The binder covered a patch on the spore protease YyaC where a short strand and its neighboring loops lay beside a helix. Aromatic and aliphatic side chains filled the middle, with polar and charged ones around the rim.

The target sequence: MTELSIYNLNAVQRLATEIASCRDRRPPVYMCIGTDKVFSDSLGPRVGSLLNEQMATPDFVYGMVAANITAENLAACHDLIRRLHPDSQIIVIDAAVGTEDQIGSVQISDGGITPGAATNKNLPQVGDLGIVGIVAERGMADFYTPSSSKEKLVNRVATFIADAIVAAQKQTAGAMA

The starting design, a 64-residue minibinder: MDEDLAESFAAVVEQIYYRYQRNGGDGEDALSLDEFIDIAVDVLEEHSDDPEDLVEFLRARLYR

The two are predicted to dock like this:
């Protein structure tokens, strides 16, 4: 498991390299999980919105601010995306919790993720590759903190992931076409 | 409550449609709106115990 932090100077390029190394021959599809209602859980939607606004590329990015993929629609959205993209690698972006020292770090997991593991262990594993941003300390209190400093942290992590995805895509866009 | 969830889910399905069409484009393999709706309805029926509201909101957003 690769873990890289927003505080590392070369972190964007290193994360991009790790994302690219976990890609297979299939074209990518990005599935951003989370809700706008809680700053920590808005990481995925914020990444999705950044990619939809920032990229002038024909990439498939699903889930964004105001159009959330959440626990309630997760299985249906995943199934729909699979049916639309049967030959694609689904790359899932989600928020996670960890230790205080891990806050601001991003982890890549091969084989997808089980979203919301801290709150509901019955959710299905989704995607083929996971990119999770650690935005809160383990336990429920910090995750639900509604402060502007939490929002700033979440925005920094979202930007870090989005920049890395863009950089990774430049590394692979011509090779797998 | 179901209607709020249905509207929220229809919004994300609409985003999926627009992004898919924009990037899947105007080629021979592009889905028509009717074809997309058929796939989405099949998915909603498999993943919801009461899909009628979801289907209604989805059609209303995409067939306006």
């Amino acid at each position: 498991m690769t873990e890289l932090s927003i505080y590392n100077l070369n972190a964007v390029q290193r994360l991009a390299t790790e994302i690219a190394s976990c890609r297979d021959r299939r074209p990518p599809v990005y599935m951003c999980i989370g809700t706008d209602k809680v700053f920590s859980d808005s990481l995925g939607p914020r990444v999705g919105s950044l990619l939809n606004e920032q990229m002038a590329t024909p990439d498939f990015v699903y889930g964004m601010v105001a159009a959330n993929i959440t626990a309630e629609n997760l299985a249906a959205c995943h199934d729909l995306i699979r049916r639309l993209h049967p030959d694609s690698q689904i790359i899932v972006i989600d928020a996670a919790v960890g230790t205080e020292d891990q806050i601001g770090s991003v982890q890549i997991s091969d084989g997808g993720i089980t979203p919301g593991a801290a709150t509901n262990k019955n959710l299905p594993q989704v995607g083929d590759l996971g990119i999770v941003g650690i935005v809160a300390e383990r336990g429920m209190a910090d995750f639900y903190t509604p402060s502007s400093s939490k929002e700033k942290l979440v925005n920094r992590v979202a930007t870090f992931i989005a920049d890395a995805i863009v950089a990774a895509q430049k590394q692979t866009a011509g090779a797998m076409a | 409550m179901d209607e709020d969830l249905a509207e929220s889910f229809a919004a994300v399905v609409e985003q999926i449609y627009y992004r898919y069409q924009r990037n899947g484009g105007d080629g021979e393999d592009a889905l028509s709106l009717d074809e997309f709706i058929d796939i989405a309805v099949d998915v909603l029926e498999e993943h919801s115990d009461d899909p009628e509201d979801l289907v209604e909101f989805l059609r209303a957003r995409l067939y306006r």

All structures and binding effects described here were computed, and none was measured. The binder's first helix ran across the target's strand, loops and helix, while its second lay along that target helix. Each step mutated the running best and was compared with it, and mutations were carried forward only where stated. Residues cited with numbers above 50 are the target's, and the rest are the binder's.

The first step, V12W, decreased predicted affinity. Val12, on the first helix, had rested against the target's loop residues Ala67, Asn68 and Ile69. Tryptophan left Asn68 and reached Cys77 and Leu80, while the binder's Gln15 lost its hydrogen bonds to the backbone of Val61 and Gly63. The large ring may have wedged the helix out of position.

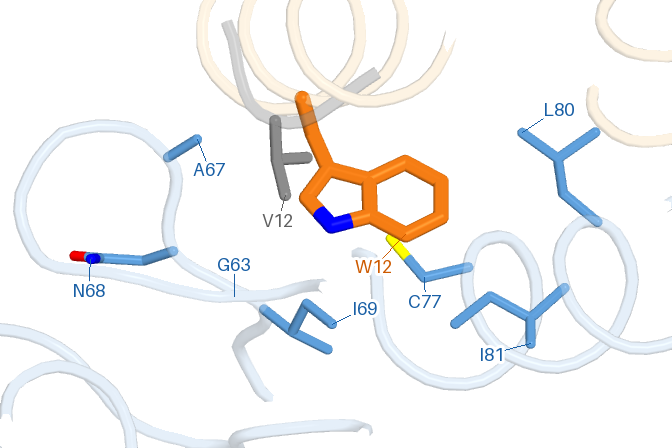
V12W near Ala67, Ile69, Cys77 and Leu80, with the old side chain gray, the new one orange and target residues blue. These views use one predicted model apiece and draw its polar contacts as dashes; the text follows the consensus of the predictions, so the two can differ.

With I16Y, the design ranked worse. Ile16, a turn further along, had sat among the target's hydrophobic Tyr62, Leu80 and Ile81. Tyrosine kept Tyr62 but turned toward the loop, hydrogen bonding to the backbone of Gly63 and Ala67. Those bonds apparently did not repay the lost packing against the target helix.

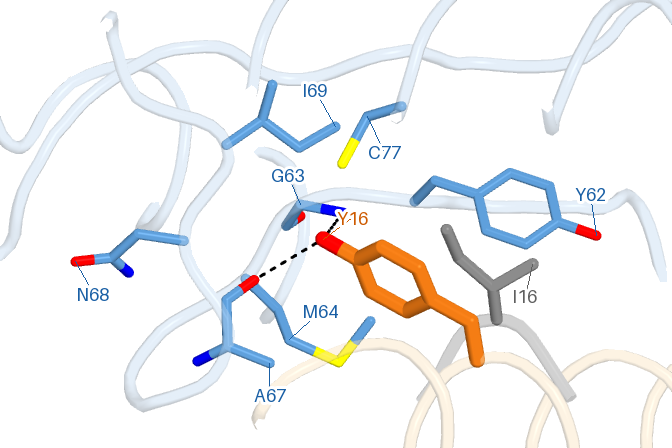
I16Y beside the target's Tyr62, Gly63, Met64 and Ala67.

The pair R19M and V43H was predicted to bind more weakly. Methionine lay along the target strand but gave up Arg19's hydrogen bond to Asn52. On the second helix, Val43 had touched Ala76, Asp79, Leu80 and Arg83, whereas histidine met only Asp79, and the salt bridge from the binder's Glu46 to Arg83 disappeared. Either mutation could have been responsible.

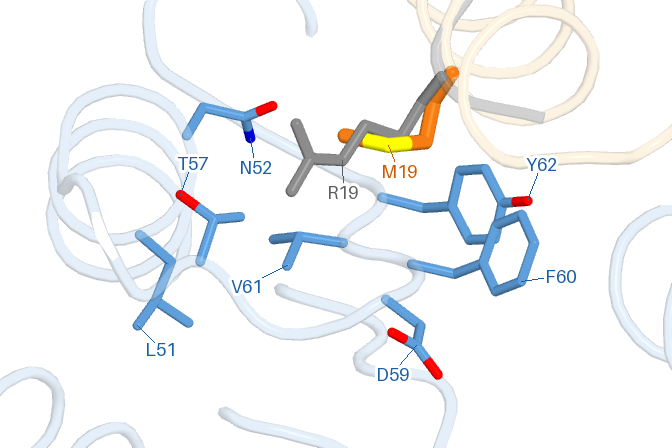
R19M with the target's Asn52, Phe60, Val61 and Tyr62.

Combining Y20W with A40Q decreased predicted affinity sharply. Tyr20 of the first helix had nestled against the target's Phe60, Leu84 and His85, and Ala40 of the second had just grazed Leu80. Both replacements added bulk, but the mutant could not be placed reliably on the target, so no new contacts were available to explain the result.

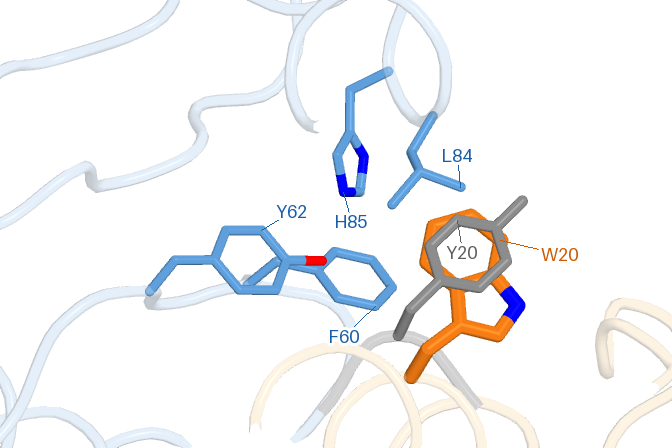
Y20W with the target's Phe60, Tyr62, Leu84 and His85.

N23V left predicted affinity essentially unchanged. Near the end of the first helix, Asn23 had hydrogen bonded to the target backbone at Pro58 and Asp59. Valine only brushed Asp59 and Phe60, suggesting that these peripheral bonds were worth little, perhaps because water could satisfy the same groups.

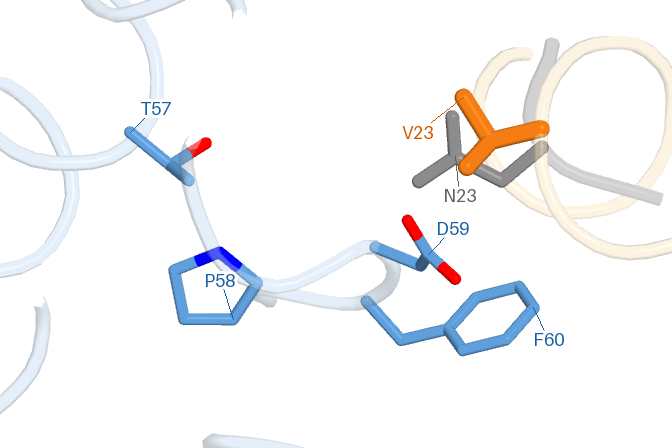
N23V next to the target's Pro58, Asp59 and Phe60.

With V13I, predicted affinity increased. Both side chains leaned from the first helix onto the target's Leu80, and isoleucine's extra carbon may have filled that hydrophobic contact more snugly. The binder's Phe9 also moved from Ala76 and Cys77 toward Glu72, so the cause was uncertain. This design became the running best, and later steps all carried Ile13.

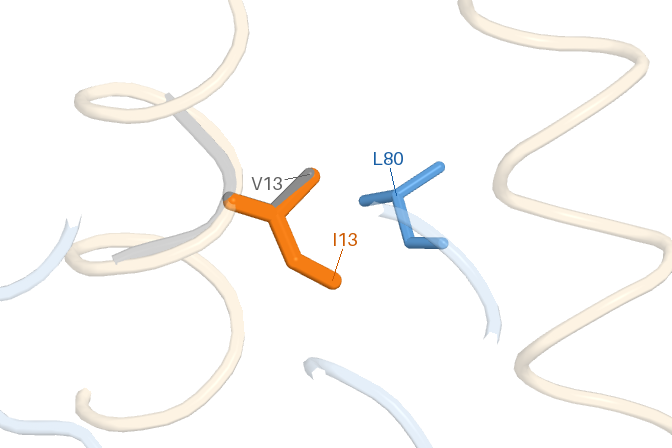
V13I alongside the target's Leu80.

I16E ranked far worse. Glutamate stayed against the target's Tyr62 and hydrogen bonded to the backbone of Val61, but it lost isoleucine's contact with Leu80. Stripping water from a carboxylate is costly, and this largely nonpolar site probably offered little in return.

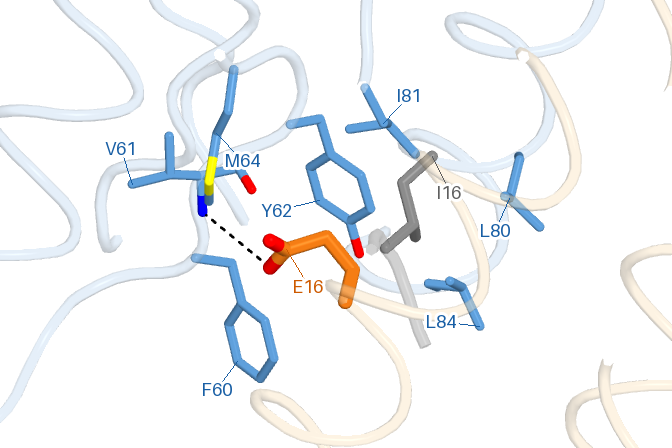
I16E among the target's Val61, Tyr62, Leu80 and Ile81.

The Q15E design was predicted to bind about as tightly as the running best. Glutamate preserved Gln15's packing against the target's Met64 and Ala67 but, lacking an amide donor, lost the backbone hydrogen bonds to Val61 and Gly63. Those bonds therefore seemed dispensable, and their loss alone was unlikely to explain V12W.

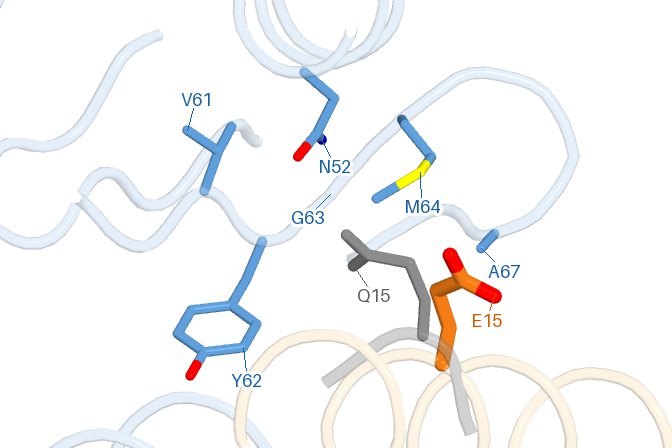
Q15E near the target's Val61, Gly63, Met64 and Ala67.

Together, G24D and E46Q made no appreciable difference to the ranking. Binder position 24 only skimmed Phe60 with either residue. Glutamine at 46 removed a negative charge near the target's Asp79 and traded the salt bridge with Arg83 for a hydrogen bond, while the binder's Asp42 formed its own bridge to that arginine. Gains and losses may have canceled.

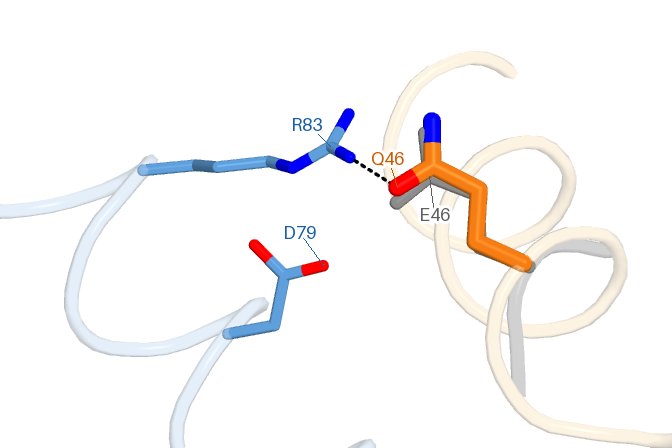
E46Q with the target's Asp79 and Arg83.

Predicted affinity decreased with F9L. Phe9, early in the first helix, had covered the target's Glu72 and Asn73, and leucine reached only Asn73. Further along, the binder's Arg19 lost a hydrogen bond to the backbone of Asp59. Leucine may have surrendered surface without offering this polar loop anything in exchange.

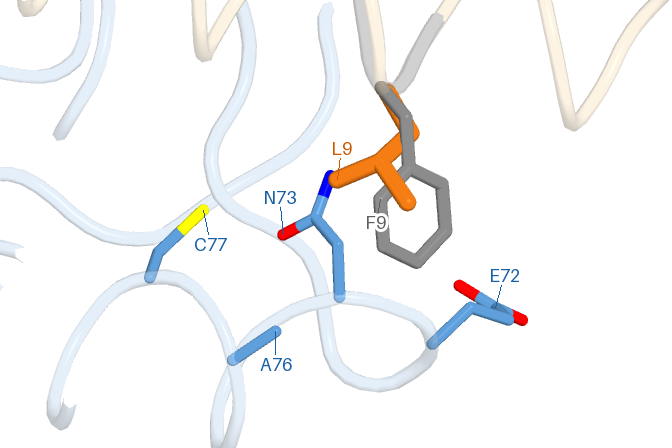
F9L beside the target's Glu72, Asn73, Ala76 and Cys77.

A40Y with E46D was predicted to bind far more weakly. The binder adopted a different orientation, in which neither second-helix residue held a consistent target contact and Glu46's bridge to Arg83 was gone. Tyrosine may have been too large for alanine's place near Leu80, or aspartate too short to reach Arg83, but the effects were not separated.

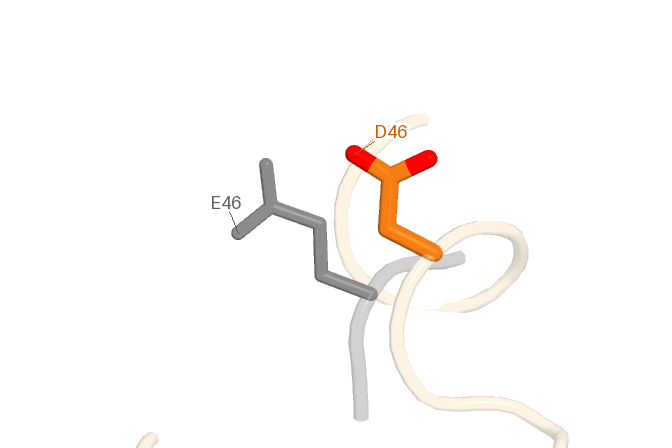
E46D with the old binder overlaid on the new pose and no target residue near enough to draw.

F36N brought a large decrease in predicted affinity. From the second helix, Phe36 had covered the target's Leu80 and Leu84. Asparagine scarcely reached Leu84, and the binder shifted, pulling its Phe9 off Glu72 and Asn73. A small polar amide was probably a poor partner for the leucines, and the ring may also have helped seat the helices.

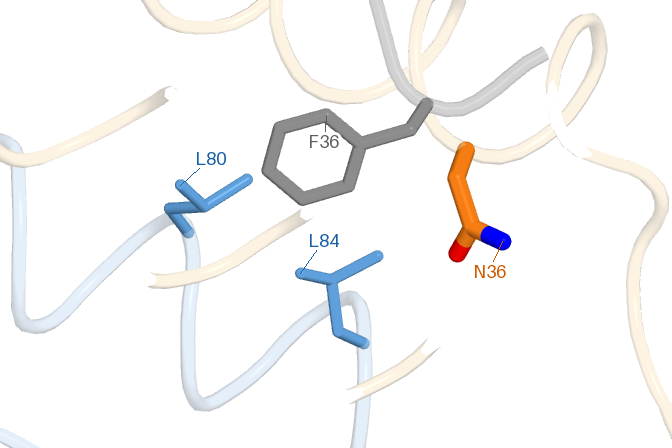
F36N facing the target's Leu80 and Leu84.

The step combining Q15F and Y20M ranked worse. Phenylalanine at 15 added packing against the target's Tyr62 but could not make glutamine's hydrogen bonds. Methionine at 20 retained Leu84 and His85 and added Phe60, while the binder's Arg19 lost its bond to Asp59. Extra nonpolar contact was evidently not enough, though neither mutation could be blamed individually.

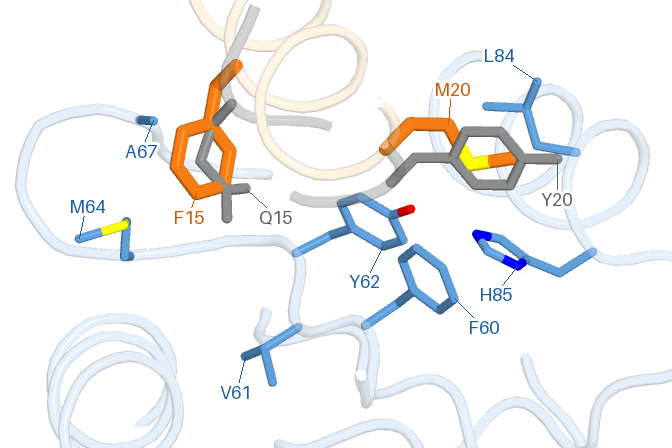
Q15F and Y20M with the target's Phe60, Tyr62, Met64, Leu84 and His85.

When I16L and N23D were made together, predicted affinity decreased steeply. Leucine held the target's Tyr62 but not Leu80, and the binder's Val12 came away from Ala67 and Asn68. Aspartate at 23 lost the bond to the backbone of Asp59. Altered branching at 16 was a plausible cause, as was a new negative charge near an acidic target loop.

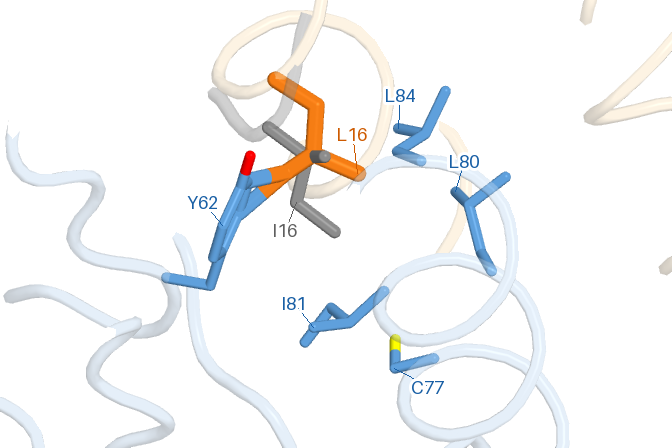
I16L among the target's Tyr62, Leu80, Ile81 and Leu84.

A design carrying I16V and R22A was predicted to bind more weakly. Valine touched the target's Tyr62 and Leu84 but missed Leu80, as every other replacement for Ile16 had. Arg22 had made only glancing contact with Asn52 and Met55, and alanine made none that lasted. This pointed toward position 16 without isolating it.

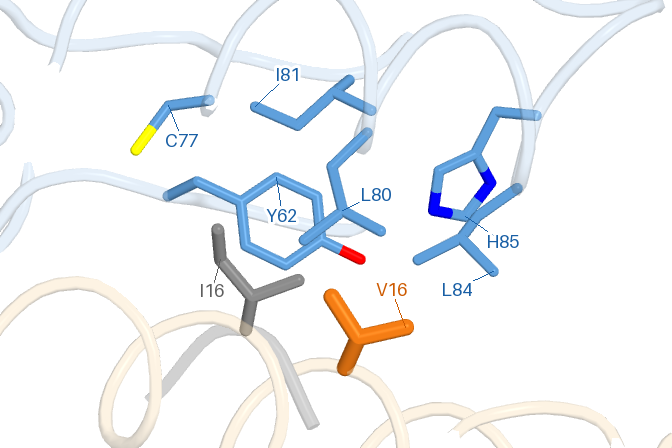
I16V near the target's Tyr62, Leu80 and Leu84.

With F36W, the design ranked far worse. Tryptophan kept the target's Leu80 but lost Leu84, and on the other binder helix Gln15 lost its backbone hydrogen bonds. Taken with F36N, this suggested that the site needed phenylalanine's size and shape as well as its hydrophobicity.

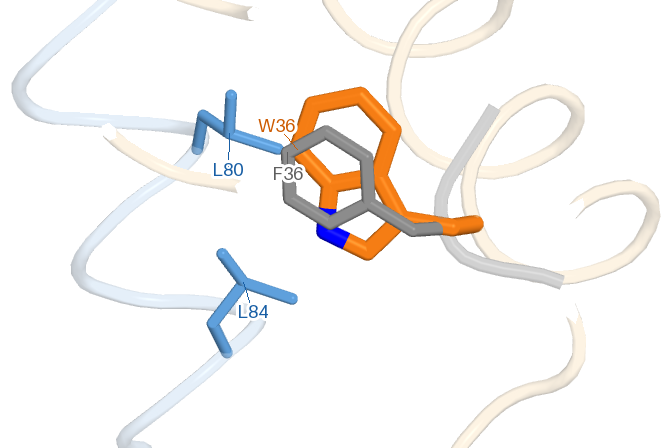
F36W beside the target's Leu80 and Leu84.

Pairing F9T with N23G increased predicted affinity. Threonine left the target's Glu72 but stayed against Asn73 and hydrogen bonded to it, which leucine's side chain could not do. Glycine gave up the bond to Asp59, and the binder's Ile16 regained contact with Ile81. A small hydroxyl side chain may have suited the polar loop, but neither mutation was tried alone. Both were kept in the running best.

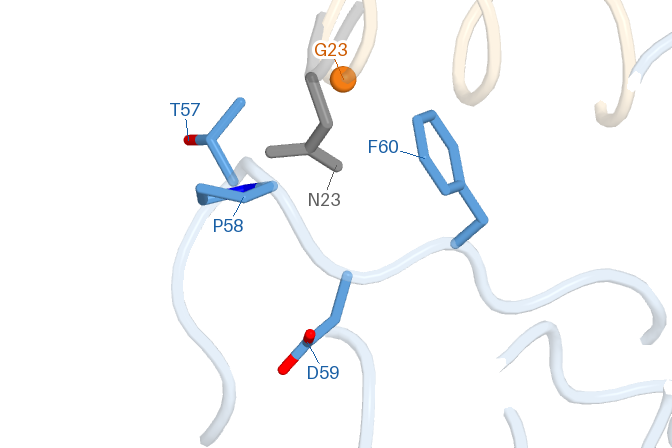
N23G next to the target's Pro58, Asp59 and Phe60.

The best design overall carried F9T, V13I and N23G. It ranked far better than the starting design, and its interface was predicted with confidence.

Its sequence: MDEDLAESTAAVIEQIYYRYQRGGGDGEDALSLDEFIDIAVDVLEEHSDDPEDLVEFLRARLYR

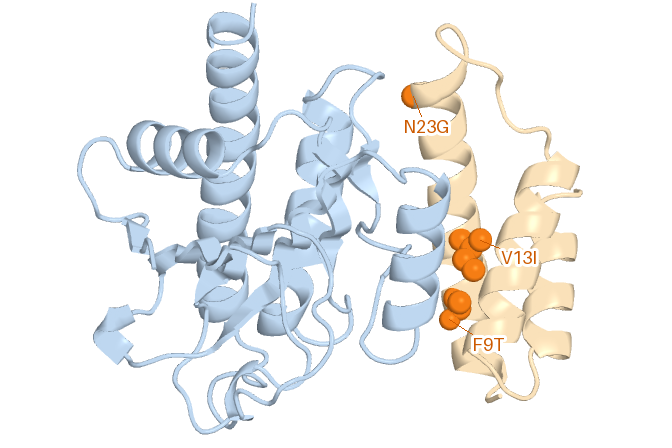
The whole final complex, with the target pale blue, the binder pale orange and side chains that differ from the start as orange spheres.

The predictions favored a closely fitted hydrophobic center: binder Ile16 against the target's Tyr62, Leu80 and Ile81, Ile13 against Leu80, Phe36 against Leu84, and a compact Val12 on the loop from Ala67 to Ile69. The binder's Arg19, Tyr20 and Val43 also looked worth keeping, although they were changed only in pairs. Its Leu5, Ile39 and His47 made contacts whose importance went untested.

At the rim, the predictions favored threonine at binder position 9, facing the target's Asn73, in combination with glycine at 23. They tolerated glutamate at 15, valine at 23, and glutamine at 46 alongside aspartate at 24. They disfavored leucine at 9, a bulky ring at 12, charge or altered shape at 16, and either a small polar residue or a larger ring at 36. Both pairs that enlarged Ala40 ranked far worse, so a small side chain remained the safer choice there.